The target is an Ig domain-containing protein from the Rhizobium/Agrobacterium group.

Target sequence: MTPFAVTYGGNRFAWSTRESVLVMPDVAGGSGRYVYALATATPLPAGLSFNSATGVFSGHVQVAGDFQFSILVWDSATGAMTTAVARIVVVK

Starting nanobody, numbered sequentially along its chain: EVQLVESGGGLVQAGESLRLSCAASGSIAGAEFAGWYRQPPGKQREGVAAILGEDVIDYAESVKGRFAISKANAKNTVYLQMNSLRPEDTAVYYCKVYLGGISYWGQGTQVTVSS

A model of the two together, with the target as the first chain:
């Protein structure tokens, strides 16, 4: 299986409770056809959504916090699998 | 530590069905990934079907509409229902579970589909 890599490291480090969050993955390698899933037991904070087709976190998070999520990514064309971590810091 | 044992493979005629089972030695309720792979003769292992988390399911294009993956957490078992089997589905089928940062593989079960 061809390896590939996913990172969330290209996003802003910190967000205000007054703005909308947009956090996107960067993908290197693979077929270009991926499925994403949250691999963490912790629920998303209110106002934050995750799109399993794009890997994008978005929304308006009204509570300050330092949120960390594990994301499992599967390349459906090759069966390759990798994990990524997204850290989203929200401040008042 | 989890051990996986596949069963349900065998020799069938084209158009028939088989159901594969992957019995885990421990709980798979928190598995980040549960899925099936296959290795056809003379080819590389390829993905067949996956459950990511508990509810994100995907299939290889070649098996969509014919195969169905499911997971029974109470039985610590992953299933692959294979309908309308074709000779090109002939392969060793492997179960994979990713849990607690570790990938576990079964040793595989042979599926042979004759025309």
């Amino acid at each position: 299986m061809t390896p590939f890599a996913v990172t969330y490291g290209g996003n802003r480090f910190a967000w205000s409770t007054r703005e909308s969050v947009l956090v996107m993955p960067d993908v290197a390698g693979g077929s270009g056809r991926y499925v994403y899933a949250l691999a963490t037991a912790t629920p998303l904070p209110a106002g934050l959504s995750f799109n399993s087709a794009t890997g994008v976190f978005s929304g308006h998070v009204q509570v300050a916090g330092d949120f960390q999520f594990s994301i499992l990514v599967w390349d459906s064309a090759t069966g390759a699998m990798t994990t990524a971590v997204a850290r989203i810091v929200v401040v008042k | 530590e989890v051990q996986l044992v596949e069963s349900g493979g065998g020799l069938v005629q084209a158009g028939e069905s088989l159901r594969l089972s992957c019995a885990a030695s421990g709980s798979i309720a928190g598995a980040e990934f549960a899925g099936w792979y296959r290795q056809p003769p003379g080819k590389q292992r390829e993905g067949v079907a996956a459950i990511l988390g508990e509810d994100v399911i995907d299939y290889a294009e070649s098996v969509k509409g014919r195969f169905a993956i499911s997971k029974a957490n109470a039985k610590n078992t992953v299933y692959l229902q294979m309908n309308s089997l074709r000779p090109e589905d002939t392969a060793v089928y492997y179960c994979k579970v990713y849990l607690g940062g570790i990938s576990y593989w079964g040793q595989g079960t042979q599926v042979t589909v004759s025309s």

All structures and binding outcomes described here were computed, and none was measured in an experiment.

The first trial changed D to L at position 58, in the binder's CDR2. D58 had packed against the target's V35 and W74 and formed a hydrogen bond to its S76. The complex bearing L58 was predicted to be far looser than the starting one, which remained the working design. No reliable binding pose emerged. Leucine cannot make that hydrogen bond, and its bulk may have been hard to fit beside W74.

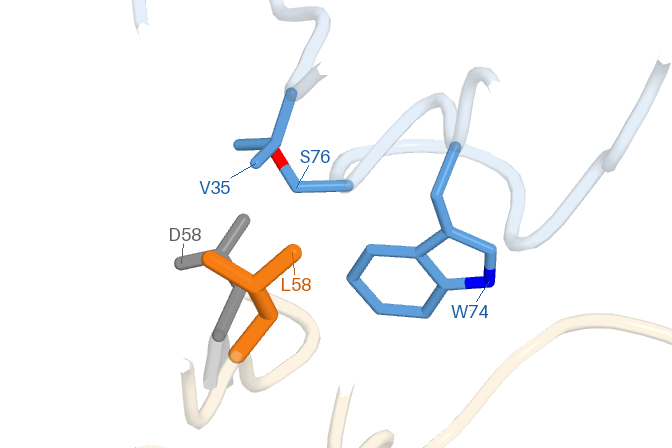
D to L at binder position 58, with the old side chain in gray, the new one in orange and the target's V35, W74 and S76 in blue. These views use one predicted model apiece and draw its polar contacts as dashes; only those that persist from model to model count as bonds in the text.

The second trial changed L to I at position 52, also in CDR2. L52 had rested on a hydrophobic patch formed by the target's V35, A37, L72 and W74. The substitution was predicted to reduce affinity, and the variant could not be placed on the target with confidence. Isoleucine is the same size as leucine but branches nearer the backbone, so this patch probably selects for shape as well as hydrophobicity.

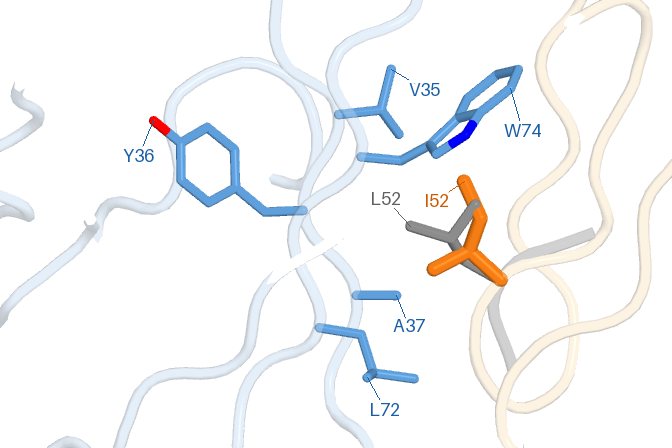
L to I at binder position 52, beside the target's V35, Y36, A37, L72 and W74.

The third trial changed V to F at position 56, where the CDR2 valine lay against the target's A37 and S52. This severely compromised predicted affinity and left the pose uncertain. A rigid aromatic ring may have needed more room than this site offered.

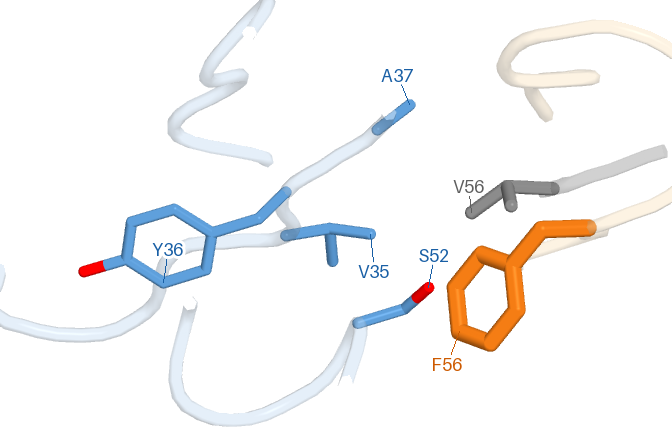
V to F at binder position 56, near the target's V35, Y36, A37 and S52.

The fourth trial paired two CDR2 substitutions, A to P at position 50 and V to I at position 56. A50 had touched the target's W74, and V56 its A37 and S52. The binder ended up, in the prediction, binding about as well as before, and neither change was kept. P50 still met W74, I56 packed only on A37, and the binder's framework residue Y37 lost its hydrogen bond to W74. Both substitutions may have been harmless, or one may have offset the other.

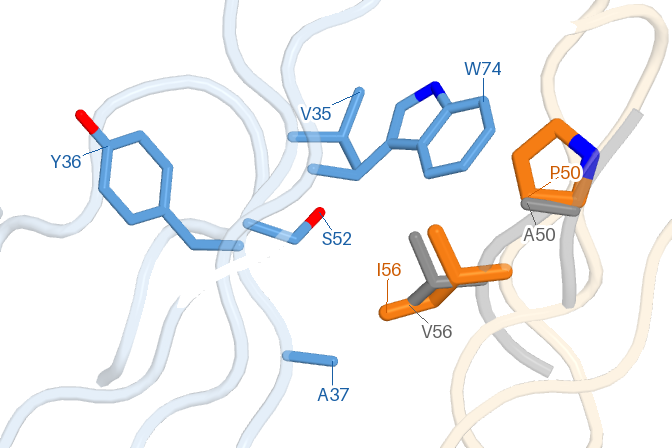
A to P at binder position 50 and V to I at position 56, with the target's V35, Y36, A37, S52 and W74.

The fifth trial changed S to G at position 103, a CDR3 residue that only grazed the target's M81. Predicted engagement of the target was greatly reduced, with no dependable pose. So slight a contact does not explain the loss, although glycine's flexibility could have unsettled the loop.

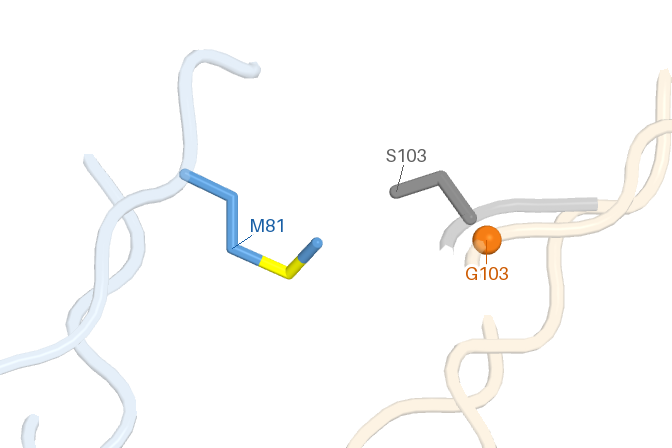
S to G at binder position 103, near the target's M81.

The sixth trial combined V to I at position 56 with D to A at position 58. V56 had contacted the target's A37 and S52, while D58 lay on V35 and W74 and hydrogen-bonded to S76. Edited this way, the binder was expected to bind much more strongly, and it became the working design.

I56 and A58 kept the packing partners of the residues they replaced. The bond to S76 disappeared, and a backbone hydrogen bond formed between the binder's framework G47 and the target's T78. Burying a carboxylate against hydrophobic residues costs it favorable contacts with water, so alanine may have relieved that penalty and let the binder settle closer. Neither substitution was tested alone, however, so the credit belongs to the pair.

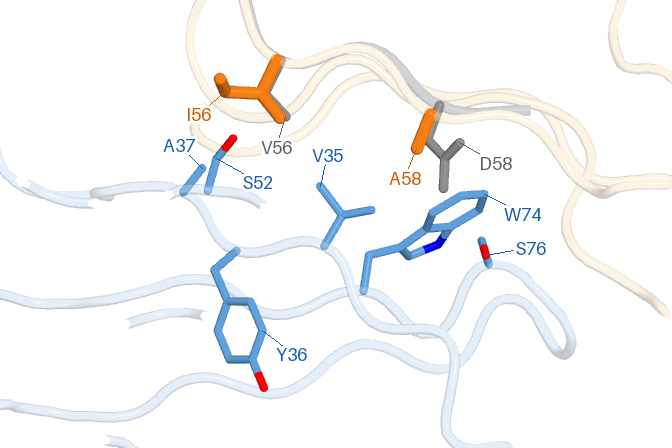
V to I at binder position 56 and D to A at position 58, with the target's V35, Y36, A37, S52, W74 and S76.

The seventh trial changed Y to I at position 59, at the end of CDR2, where the tyrosine had only marginal contact with the target's W74 and S76. The modelled complex was far looser than that of the working design and had no well-defined pose. The contacts offer little explanation, but the tyrosine may have supported the nanobody's own structure next to the interface.

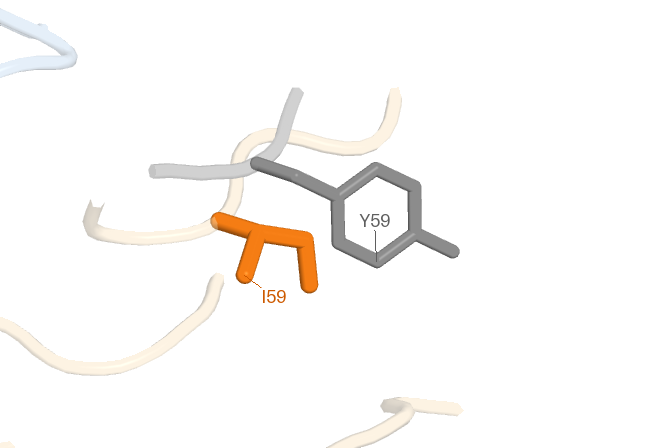
Y to I at binder position 59, with no target residue close enough to be drawn.

The eighth trial changed E to F at position 32, in CDR1. In the working design, E32 merely brushed the target's A39 and L72. The substitution was predicted to enhance affinity and was carried forward alongside I56 and A58. F32 packed against A39 and T40, in a loop of the target. The ring probably covered their nonpolar surfaces better than a flexible, charged glutamate could.

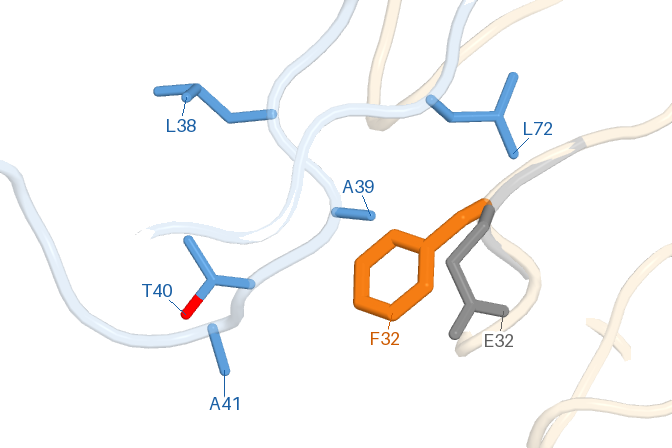
E to F at binder position 32, beside the target's L38, A39, T40, A41 and L72.

The ninth trial joined A to S at position 50 with S to D at position 103. A50 had packed on the target's W74, and S103 sat at the fringe of its M81. Together the substitutions compromised predicted affinity. The new residues made much the same contacts as the old, so the cause was unclear. A hydroxyl against the tryptophan or a charge near the methionine could each have been costly.

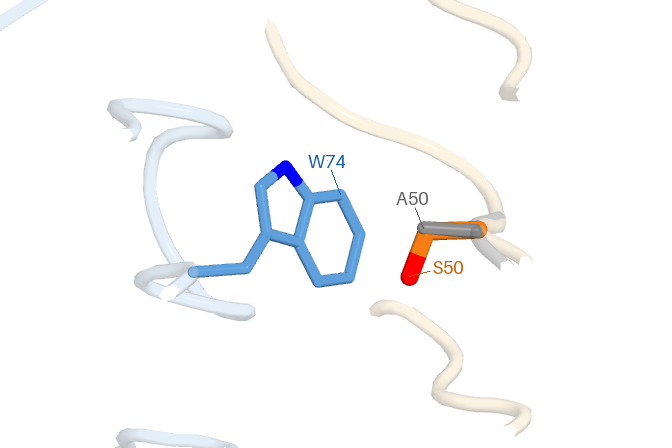
A to S at binder position 50, beside the target's W74.

The tenth trial changed A to T at position 58, where alanine sat against the target's V35 and W74. The binder was predicted to end up binding worse. T58 touched the same residues but brought a branch and a hydroxyl. Together with the earlier leucine result, this suggested a cramped site that suits a very small nonpolar side chain.

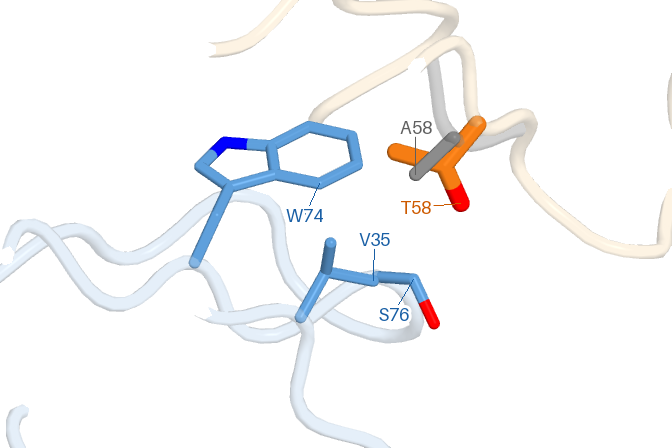
A to T at binder position 58, with the target's V35, W74 and S76.

The eleventh trial changed F back to E at position 32 and G to A at position 100. F32 had covered the target's A39 and T40, whereas G100, in CDR3, had no lasting contact. Computed engagement fell relative to the working design. E32 reached A39 but not T40, A100 still made no steady contact, and the binder's K96 lost its packing on the target's M81. The result agreed with the earlier advantage of phenylalanine, though A100 may also have contributed.

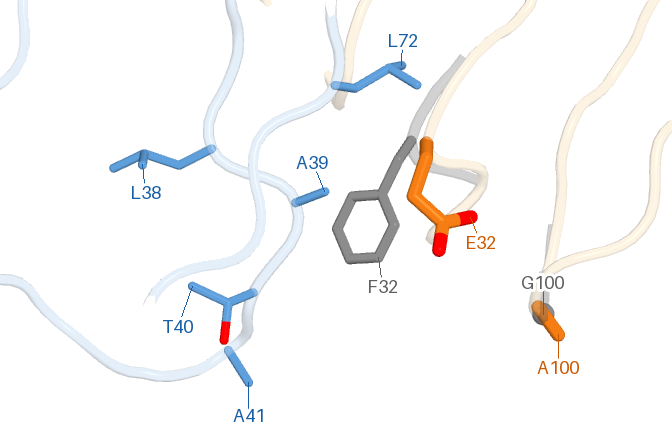
F to E at binder position 32 and G to A at position 100, with the target's L38, A39, T40, A41 and L72.

The twelfth trial combined A to S at position 50 with G to P at position 53, both in CDR2. A50 had lain on the target's W74, and G53 had skimmed its A37 and L38. With these substitutions, the binder was expected to bind less strongly.

S50 stayed on W74, and P53 packed against A37, L38 and A39. Elsewhere, the binder's F32 lost the target's T40, its L52 lost L72, and its I56 lost the target's S52. Proline may have reshaped the loop, gaining local contacts at the expense of established ones, but its effect could not be separated from that of S50.

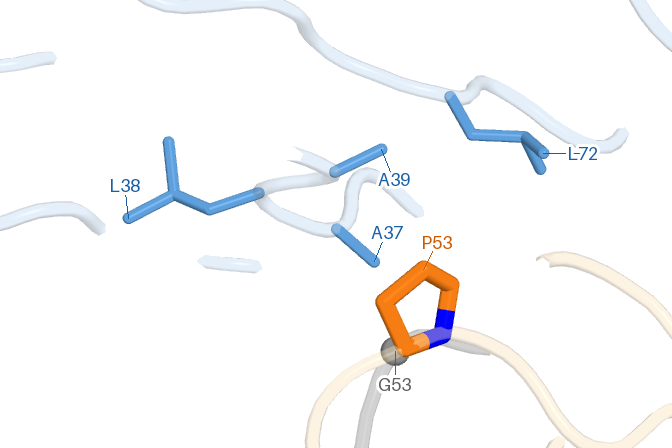
G to P at binder position 53, beside the target's A37, L38, A39 and L72.

The thirteenth trial changed A to V at position 50 and Y to K at position 98. A50 had contacted the target's W74, and Y98, in CDR3, had spanned its L72 and M81. The resulting complex was predicted to be looser. V50 still touched W74, but K98 retained only M81. The binder's F33 and L52 also came away from L72, and the backbone bond from G47 to the target's T78 was lost. Lysine may have been a poor replacement for a ring on this hydrophobic surface, or valine may have pushed the partners apart.

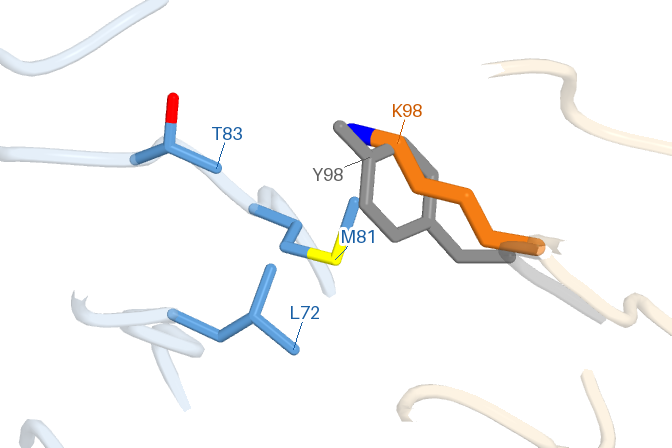
Y to K at binder position 98, near the target's L72, M81 and T83.

The fourteenth trial changed I to L at position 56, where isoleucine in the current working design packed on the target's S52. The substitution was predicted to be about neutral for affinity, and I56 stayed. L56 leaned on the target's V35 instead, while the binder's L52 lost its contact with that residue. One hydrophobic contact seemed to have been traded for another.

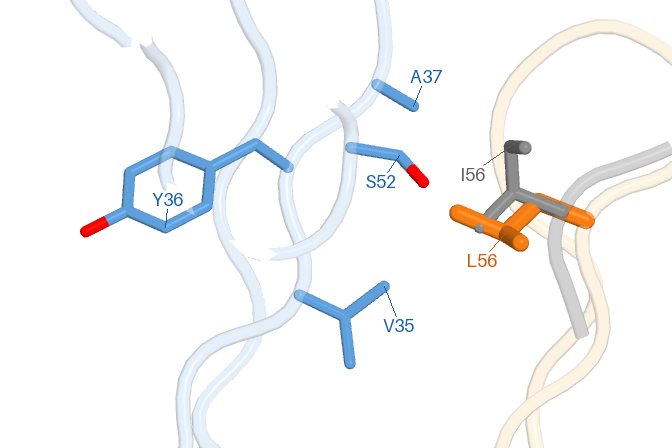
I to L at binder position 56, with the target's V35, Y36, A37 and S52.

The fifteenth trial changed L to P at position 52, the leucine that bridged the target's V35, A37, L72 and W74. Predicted affinity dropped sharply. P52 touched only V35. Its short ring probably could not reach across the patch, and it may also have strained the CDR2 backbone.

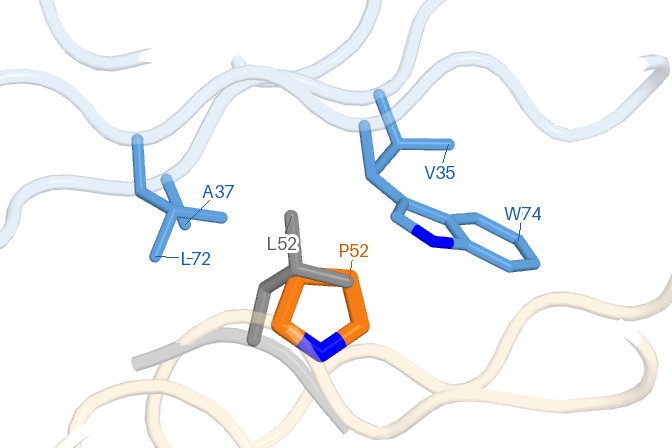
L to P at binder position 52, beside the target's V35, A37, L72 and W74.

The sixteenth trial paired I to R at position 56 with A back to D at position 58. I56 had rested on the target's S52, and A58 on its V35 and W74. In the prediction, the binder ended up binding far worse.

R56 packed on V35 and hydrogen-bonded to the target's S52, while D58 kept alanine's packing partners and added a hydrogen bond to W74. The binder's K64 also came close to the target's R33, bringing two positive charges together. The new bonds apparently did not repay that repulsion and the cost of placing charges on a largely nonpolar surface, though each substitution's share was unknown.

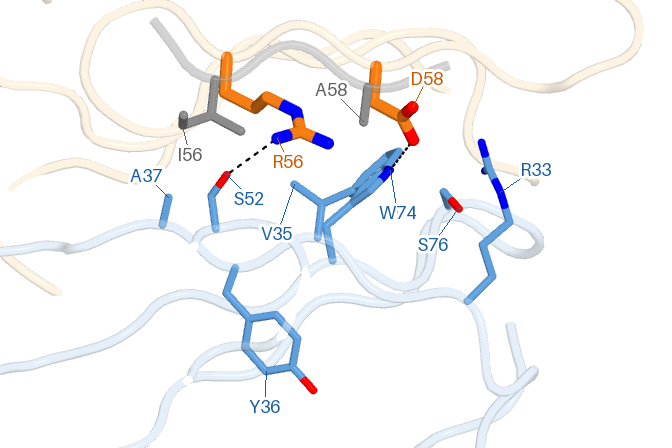
I to R at binder position 56 and A to D at position 58, with the target's R33, V35, Y36, A37, S52, W74 and S76.

The seventeenth trial changed I to N at position 56, again replacing the side chain that lay against the target's S52. Modelled engagement was reduced. N56 gave up that packing and formed a hydrogen bond to the backbone of the target's Y36. Such a bond largely replaces one made with water, so it was probably worth less than an aliphatic contact.

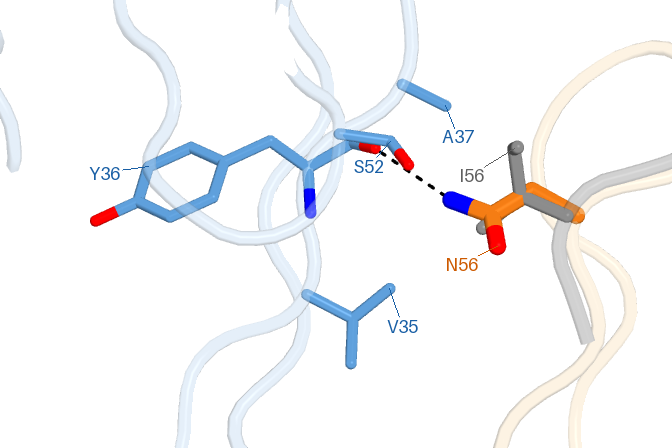
I to N at binder position 56, near the target's V35, Y36, A37 and S52.

The eighteenth trial changed L to Y at position 52, on the patch formed by the target's V35, A37, L72 and W74. This binder was expected to bind much less strongly, and no convincing pose was found. Tyrosine was probably too large. With isoleucine and proline also faring worse, the site appeared closely matched to leucine's shape.

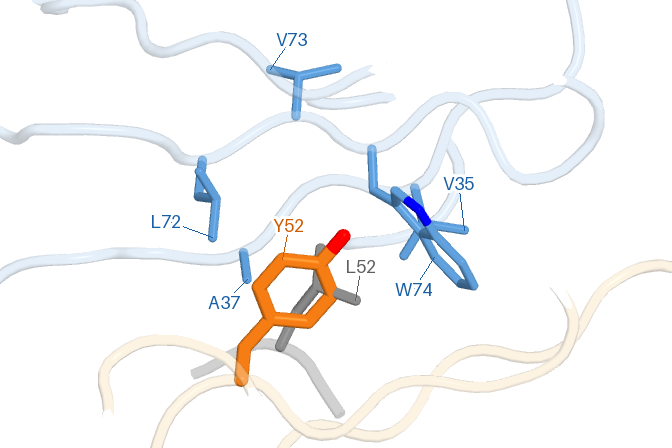
L to Y at binder position 52, with the target's V35, A37, L72, V73 and W74.

The best design overall came from the eighth trial and carried E to F at position 32, V to I at position 56 and D to A at position 58. It was predicted to bind far better than the starting nanobody, with moderate confidence in the modelled interface.

Final sequence: EVQLVESGGGLVQAGESLRLSCAASGSIAGAFFAGWYRQPPGKQREGVAAILGEDIIAYAESVKGRFAISKANAKNTVYLQMNSLRPEDTAVYYCKVYLGGISYWGQGTQVTVSS

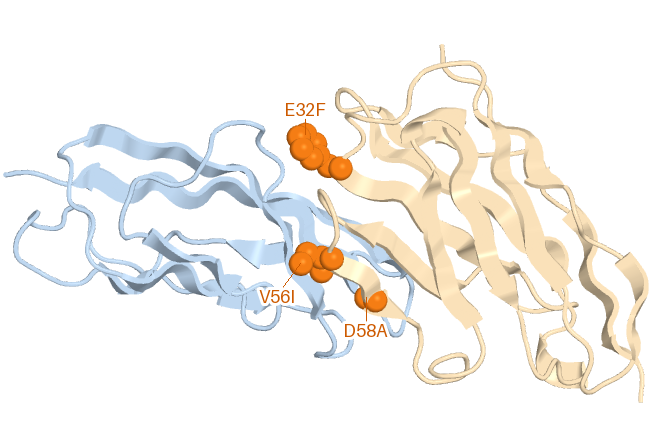
The whole final complex, with the target in pale blue, the binder in pale orange and the side chains that differ from the start as orange spheres.

The predictions favor a binder that closely covers the target's hydrophobic strand surface at V35, A37, L72, W74 and M81. On the binder, that means leucine at position 52, alanine at 50 and 58, and a medium aliphatic residue such as isoleucine or leucine at 56. Aromatic rings suit the flanks, with F32 on the target's A39 and T40, F33 on L72, W74 and M81, and Y98 on L72 and M81, where the binder's K96 also packs. The preferences at 50 and 98 rest only on paired substitutions, and position 33 was never varied.

The best model also held polar contacts worth preserving: hydrogen bonds from the binder's Y37 to the target's W74 and G79 backbone, the backbone bond from G47 to T78, and a salt bridge from E61 to the target's R33. The predictions argue against large rings at binder positions 52 and 56, bulk at 58, and polar or charged side chains at 56 and 58, even when these add hydrogen bonds. They also favor leaving the binder's Y59 and S103 in place, although both hardly touch the target.